# Side-chain substitutions in a minibinder against an RNA 2′,3′-cyclic phosphodiesterase

The target was an RNA 2′,3′-cyclic phosphodiesterase from Candidatus Desantisbacteria, possibly a single domain of the full protein. The binding site spanned several β-strands and adjoining loops, a surface rich in arginine and lysine and interspersed with aromatic and proline residues.

Target sequence: MEKVRTFIAVELLQEIKENLKDIQEELKRANADLKWVKPENIHLTLKFLGSIPVQWIAEISDELKRGLTDFGSFSIEIAKLGSFPEKGKPRVIWAGISKGSEDLFRLQEKVEDSLRKFNFPQEDREYTPHLTIGRVKGPKNIDRLQELIKTKNDLQLGSMIVEDISIIRSDLKPDGPVYTTLKKVEL

Starting design, a helical minibinder of 66 residues: RKVTKEQFFDLAYDQLFEKYGGSIANLPPFAVIDELYNGMSIEEMMEYFKSNPEYKFLYDVLKEFV

In silico complex, binder last:
């Protein structure tokens, strides 16, 4: 039986991906040791499903359609940069969600509820929407990078209306994952 | 398989982000991977993943690359 690694996410507008690419290029000037997330791979994950039978995709799409009936579209704003952990040795550089976080939280809860019949593991940690844009590979010039990040407190990276969610397959290659959108579900 | 240790580490990290990236507070898995990288071969890392339930998914995904 064929299985595919799958997750549910909000895909970003091309304009926002370009803004994220531009800020990544600016941050690269610190010459810190990071692996930057490919702009085309940046998204807002709602739920990881893992390796599932390919035959489940249609039923998952149908359950999401039922559960999201009358949910409605909403706006989000992407703003600010941060690192995690904030103190000590950072692991992750991220862009924040400054507006629409409550709507994203409700959407994530509805996705969880809609897929209960499949018995996916539930995440017991608090959902905190964010856009990972890079991961730290070593200590080189991290102080310089952190100083650049601190100057971006007023950074605006764009806004968009969230009108749908995507069911995405992940294919792991030697040089990283390749993502393919299998289905979209309107809100 | 035809991956370097650095490629293997990058793949492991990508899989952690794929699974846990919706919750930024998941530091313990990421910190463990950093420590393993500095102290273990690919073979040793794979054995650790295989024997620990929290990391078994990494073994299952990465075994094709070893």
């Amino acid at each position: 039986m064929e299985k595919v690694r799958t997750f549910i996410a909000v895909e970003l507008l091309q304009e926002i991906k370009e803004n994220l690419k531009d800020i990544q290029e600016e941050l690269k000037r610190a010459n810190a040791d990071l692996k930057w997330v490919k702009p085309e791979n940046i998204h807002l994950t709602l739920k990881f499903l893992g390796s599932i039978p390919v035959q489940w995709i249609a039923e998952i799409s149908d359950e999401l359609k039922r559960g999201l009936t009358d949910f409605g579209s909403f706006s989000i704003e992407i703003a600010k940069l941060g690192s995690f952990p904030e103190k000590g040795k950072p692991r992750v550089i991220w862009a924040g969600i400054s507006k629409g976080s409550e709507d994203l939280f409700r959407l994530q809860e509805k996705v969880e509820d809609s897929l209960r019949k499949f018995n996916f593991p539930q995440e017991d940690r608090e959902y905190t929407p964010h856009l990972t844009i890079g991961r730290v590979k070593g200590p080189k010039n991290i102080d310089r990078l952190q100083e650049l990040i601190k100057t971006k407190n007023d950074l605006q990276l764009g806004s968009m209306i969230v009108e749908d969610i995507s069911i995405i397959r992940s294919d792991l290659k030697p040089d990283g994952p390749v993502y393919t959108t299998l289905k979209k579900v309107e809100l | 398989r035809k991956v370097t240790k650095e490629q293997f580490f990058d793949l492991a990290y990508d899989q952690l982000f794929e699974k846990y990236g919706g919750s930024i507070a998941n530091l313990p898995p990421f910190a463990v991977i950093d420590e393993l990288y500095n102290g273990m071969s690919i073979e040793e890392m794979m054995e650790y993943f295989k024997s620990n339930p929290e990391y078994k998914f990494l073994y299952d995904v990465l075994k094709e690359f070893v």

All structures and binding effects were computed, and none was tested experimentally. In each round, a script made substitutions in the best design so far, which was replaced only if the variant outperformed it.

## Helices 1 and 4 and the intervening loop

In round 1, the Gln15→Ala/Leu62→Val variant was predicted to bind better and was kept. In binder helix 1, Gln15 had hydrogen-bonded to target Arg5 and rested against Leu172, whereas alanine only grazed them. In helix 4, Val62 lost the marginal contact of Leu62 with target Leu172. Binder Val3 and Gln7 now reached target Pro174, although binder Phe65 lost some packing. The smaller residues may have let the helices settle differently, but their contributions were not separable.

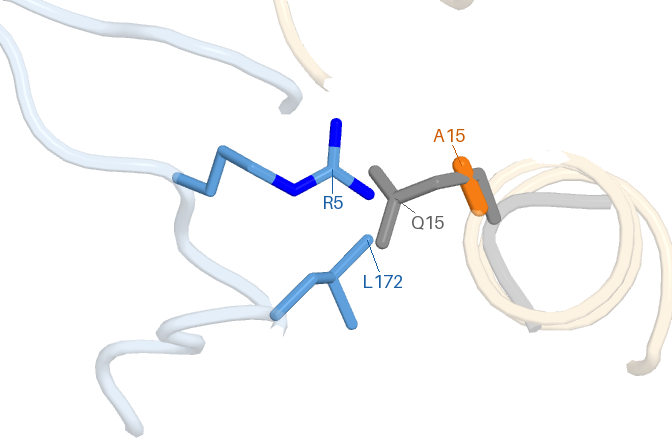
Gln15→Ala beside target Arg5 and Leu172, with the old side chain in gray, the new one in orange and target residues in blue. Here and below, any dashes link polar atoms that lie close in one sampled model; the discussion ignores those that don't recur across predictions.

In round 2, Glu18→Ile/Phe65→Thr was judged a loss for predicted binding. Glu18, in helix 1, had formed a salt bridge with target Arg5 and hydrogen bonds with Ser170 and Tyr179. Isoleucine lay against target Phe7, Phe48 and Tyr179, but could not supply those polar interactions. Thr65, in helix 4, lost the phenylalanine's contact with target Pro174. Either change could have caused the decline.

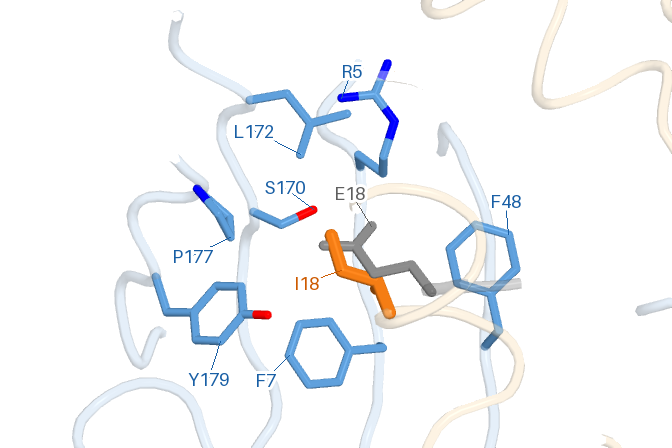
Glu18→Ile among target Arg5, Phe7, Phe48, Ser170 and Tyr179.

With Ser23→Glu/Ile24→Phe in round 3, the modeled complex seemed about as tightly bound, and the variant was not retained. In the loop after helix 1, Glu23 met target Phe84, whereas serine had only brushed Glu126. Phe24 lay against target Arg125, abandoning the isoleucine's contacts with Phe84, Trp94 and His130. The loop apparently traded one arrangement for a comparable one.

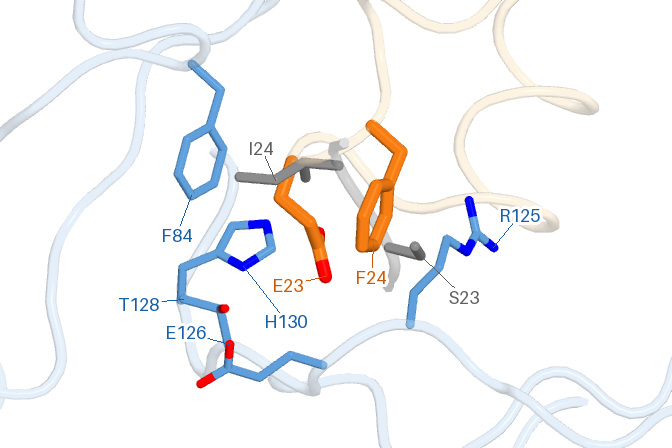
Ser23→Glu/Ile24→Phe near target Phe84, Arg125, Glu126 and His130, with the old binder superimposed on the new pose.

When Asp14→Trp/Glu18→Leu was introduced in round 4, predicted binding declined sharply. Asp14, in helix 1, had paired with target Lys35 and Arg135, and Glu18 with Arg5. The variant could not be placed reliably on the target, so its contacts were uncertain. Replacing both acids with hydrophobic residues probably removed charge complementarity, and the bulk of tryptophan may have added to the problem.

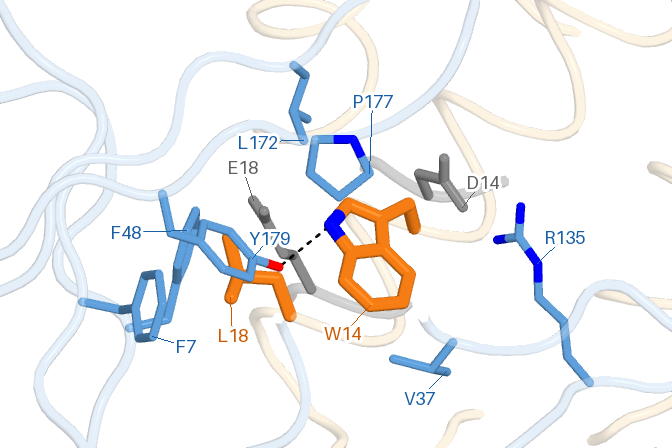
Asp14→Trp/Glu18→Leu near target Phe7, Phe48, Arg135, Pro177 and Tyr179.

In round 5, the Ser23→Pro variant showed no clear gain or loss in predicted binding and was set aside. Proline skimmed target Phe84, Thr128 and His130, engaging the surface as lightly as serine had. Binder Tyr20 replaced Asn26 against target Arg125, again suggesting an adaptable loop.

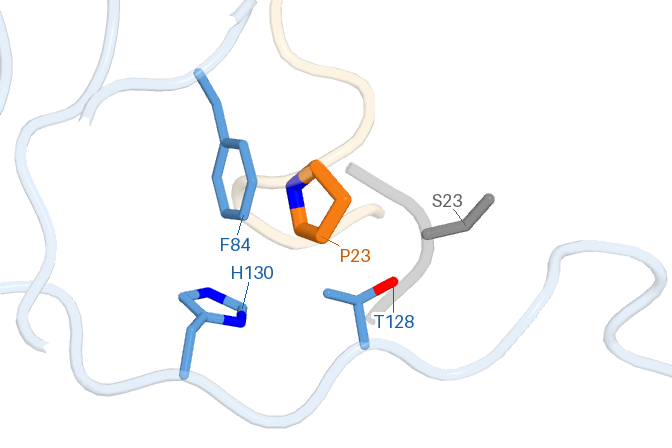
Ser23→Pro near target Phe84, Thr128 and His130, with the old binder superimposed on the new pose.

## Helices facing the basic residues

In round 6, Phe30→Lys counted as a setback for predicted binding. Phe30, in helix 2, had rested on target Arg91. Lysine kept that contact and reached Lys89, but placed a positive charge beside both. Repulsion was a plausible cause, and the salt bridges from binder Asp10 to target Arg135 and from binder Asp34 to target Arg91 also disappeared.

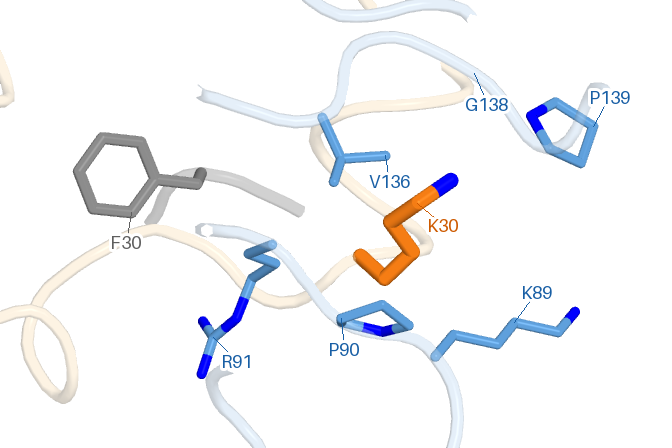
Phe30→Lys near target Lys89 and Arg91, with the old binder superimposed on the new pose.

With Tyr13→Asp/Phe57→Glu in round 7, the modeled complex seemed more tightly bound, and both substitutions were carried forward. Tyr13, in helix 1, had leaned on target Arg135; aspartate formed salt bridges with it and with Lys35. Phe57, in helix 4, had lacked a stable partner. Glutamate paired with target Arg5, lay against Gly50 and Ser51, and hydrogen-bonded to the backbone and side chain of Ser51. Both acids suited their basic surroundings, though neither was tested alone.

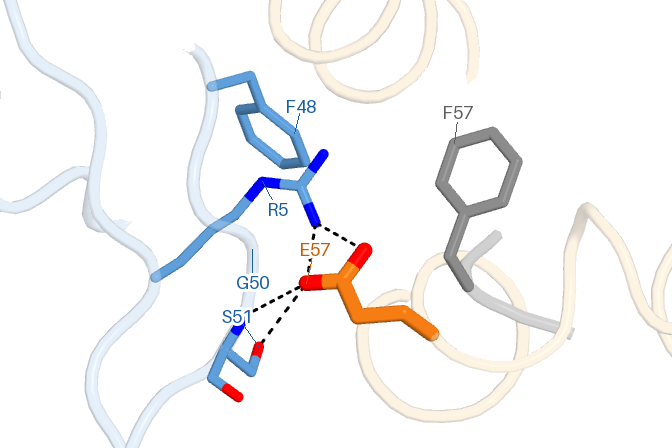
Phe57→Glu beside target Arg5, Phe48, Gly50 and Ser51.

When Phe17→Glu/Glu57→Phe was introduced in round 8, predicted binding declined. Glu17, in helix 1, preserved the phenylalanine's contacts with target Thr132 and Arg135 and added a hydrogen bond to Thr132. Restoring Phe57, however, erased that position's interactions with target Arg5, Gly50 and Ser51. This was the more visible loss, but removing the ring at position 17 may also have mattered.

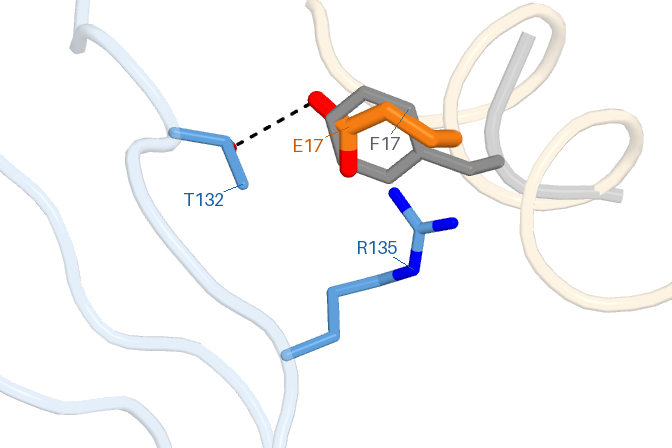
Phe17→Glu beside target Thr132 and Arg135.

In round 9, the Phe30→Tyr variant was expected to bind better and became the best design so far. The ring moved from target Arg91 to Lys89 and Gly138. Meanwhile, binder Ile33 settled against target Arg91, and the backbone of binder Pro28 hydrogen-bonded to the same arginine. Tyrosine offered a polar tip without the charge of lysine, which may have suited this basic loop. Its hydroxyl had no identified hydrogen bond, so the benefit may have come from the rearrangement.

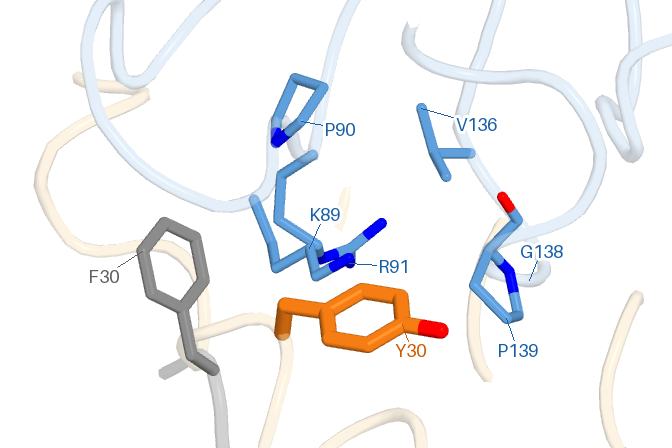
Phe30→Tyr near target Lys89, Arg91 and Gly138, with the old binder superimposed on the new pose.

## Helix 1 and the adjoining turn

In round 10, Lys19→Gln was judged a major loss for predicted binding. At the end of helix 1, both lysine and glutamine rested against target Phe48. Lysine can favor an aromatic neighbor through its long aliphatic chain and its charge, but the unchanged contacts did not explain so large an effect.

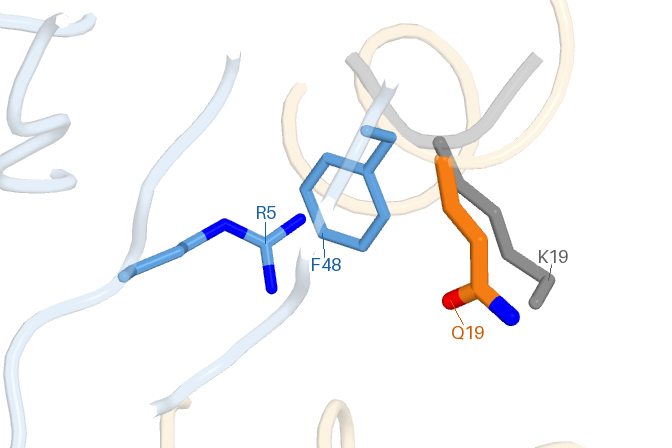
Lys19→Gln near target Arg5 and Phe48.

With Gly22→Ala in round 11, the modeled complex seemed more loosely bound. Glycine had only skirted target Thr45 and residues 126 to 128, while alanine pressed against Thr45. The binder's Pro28 hydrogen bond to target Arg91 and its Tyr30 contact with target Lys89 were lost. The added methyl group may have crowded or stiffened the loop enough to shift the segment beyond it.

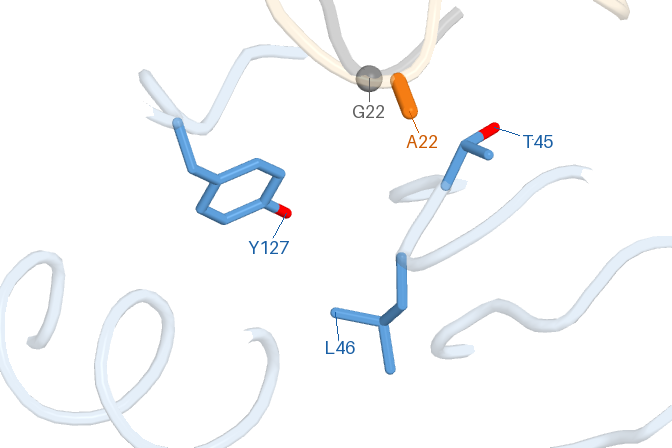
Gly22→Ala near target Thr45, Leu46 and Tyr127.

When Glu6→Asp was introduced in round 12, predicted binding weakened. Glu6, early in helix 1, had formed a salt bridge with target Lys137, whereas aspartate found no lasting partner. Because the charge was unchanged, the shorter reach was the likely cause. The same Pro28 and Tyr30 contacts were again lost.

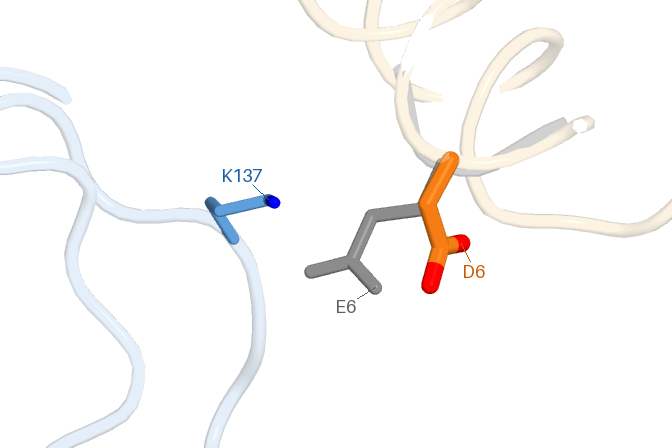
Glu6→Asp near target Lys137.

In round 13, the Asp10→Ala variant was predicted to bind worse and was dropped. Asp10, one helical turn from Glu6, had bridged target Lys35 and Lys137. Alanine offered only a backbone hydrogen bond to Lys35, and binder Glu6 also lost its pairing with target Lys137. New salt bridges from binder Asp14 and Asp34 apparently did not compensate.

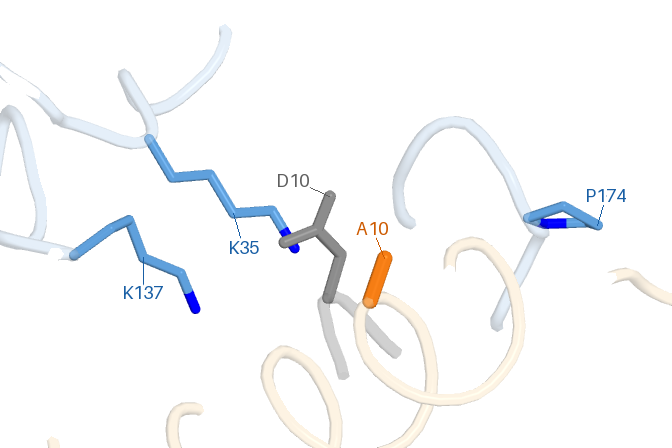
Asp10→Ala near target Lys35, Lys137 and Pro174.

## Helix 4 and the loop after helix 1

In round 14, Gln7→Glu/Glu57→His counted as a severe setback for predicted binding. Glu7, in helix 1, remained against target Pro174 as glutamine had. His57 only grazed target Arg5, losing the salt bridge and the hydrogen bonds to Ser51. The contacts pointed to position 57, although a cost from the new charge at position 7 could not be excluded.

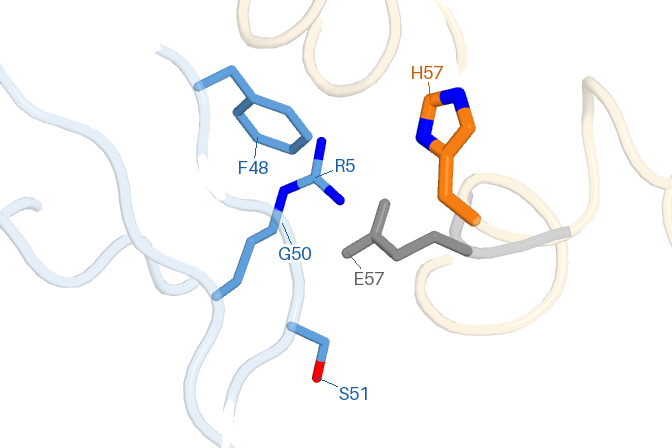
Glu57→His near target Arg5, Phe48, Gly50 and Ser51.

With Ser23→Leu/Ile24→Tyr in round 15, the modeled complex seemed less tightly bound. Unlike the lightly engaged serine, Leu23 lay against target Thr45, Leu46, Lys47 and Tyr127, and made a main-chain hydrogen bond with Thr128. Tyr24 left the isoleucine's site on target Phe84 and His130 for Glu123 and residues 125 to 127. This broader contact coincided with loss of the binder's Pro28 and Tyr30 interactions, suggesting that the bulkier loop displaced its neighbors.

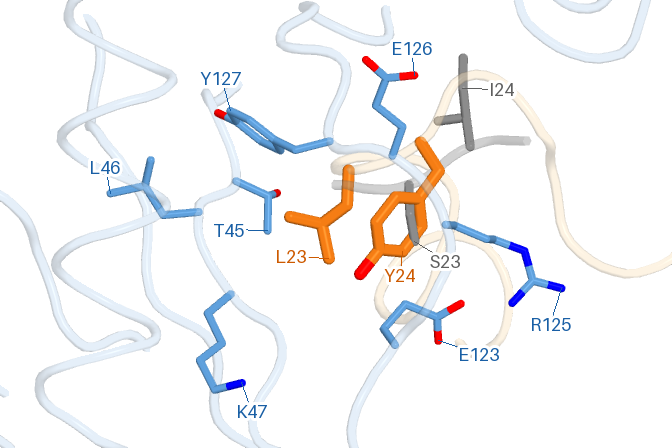
Ser23→Leu/Ile24→Tyr among target Thr45, Leu46, Lys47, Glu123, Arg125, Glu126 and Tyr127.

When Ile24→Met/Glu57→Gln was introduced in round 16, predicted binding fell. Methionine kept the contacts with target Phe84 and His130 and extended to Val92 and Trp94. Gln57, similar to glutamate in size but uncharged, lost all persistent contact with the target. This suggested that the charge mattered, although methionine's own effect was not isolated.

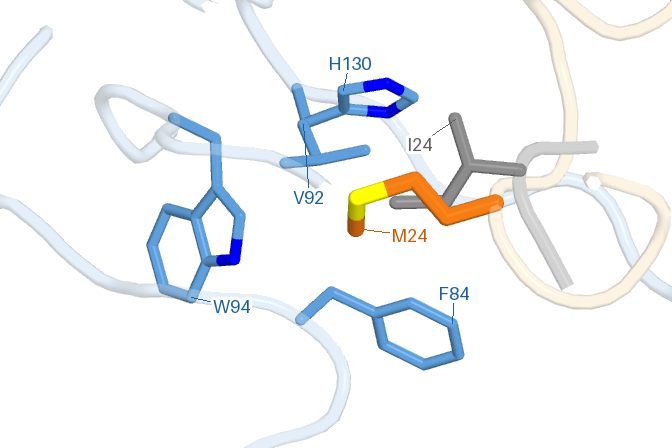
Ile24→Met among target Phe84, Val92, Trp94 and His130.

In round 17, the Phe65→Leu variant was predicted to bind far worse and was discarded. Near the end of helix 4, Phe65 had covered target Leu172 and Pro174, whereas leucine just brushed Leu172. Together with the loss of contact by threonine in round 2, this suggested that the patch required the reach and flat face of a ring.

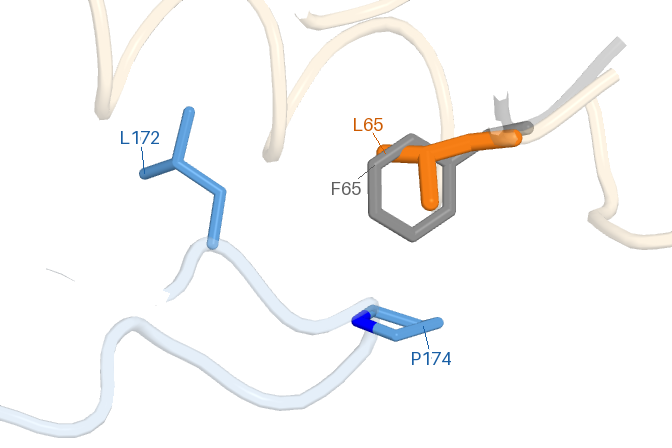
Phe65→Leu beside target Leu172 and Pro174.

## The interface as a whole

The best design overall came from round 9 and carried Tyr13→Asp/Gln15→Ala/Phe30→Tyr/Phe57→Glu/Leu62→Val. It was predicted to bind far better than the starting design, with a confidently modeled interface.

Final sequence: RKVTKEQFFDLADDALFEKYGGSIANLPPYAVIDELYNGMSIEEMMEYFKSNPEYKELYDVVKEFV

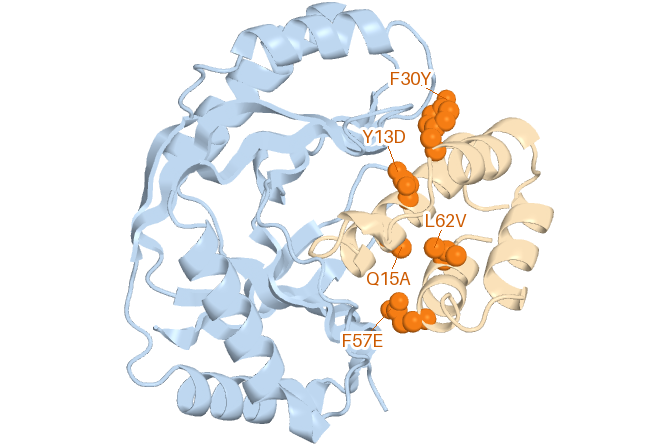
The whole final complex, with the target in pale blue, the binder in pale orange and side chains that differ from the start as orange spheres.

The predictions favored acidic side chains placed within reach of the target's basic residues. Along binder helix 1, Glu6 met target Lys137, Asp10 met Lys35 and Lys137, Asp13 met Arg91 and Arg135, and Asp14 met Arg135. Binder Glu18 and Glu57 converged on target Arg5, with hydrogen bonds to nearby hydroxyl groups. Positions 6 and 10 were tested singly, whereas evidence for the other acids came from paired substitutions.

Around these charges, the models favored binder Phe65 alongside Leu11 and Val61 on the target's Leu172–Pro174 loop, tyrosine at position 30 against target Lys89, and lysine at position 19 against target Phe48. Glycine was preferred at binder position 22, and smaller residues at 15 and 62 were beneficial as a pair. Positions 23 and 24 tolerated some variation without gain. The predictions argued against shortening Glu6, neutralizing the interface acids, placing a positive charge at position 30, removing the ring at position 65, or enlarging the loop at the expense of neighboring contacts.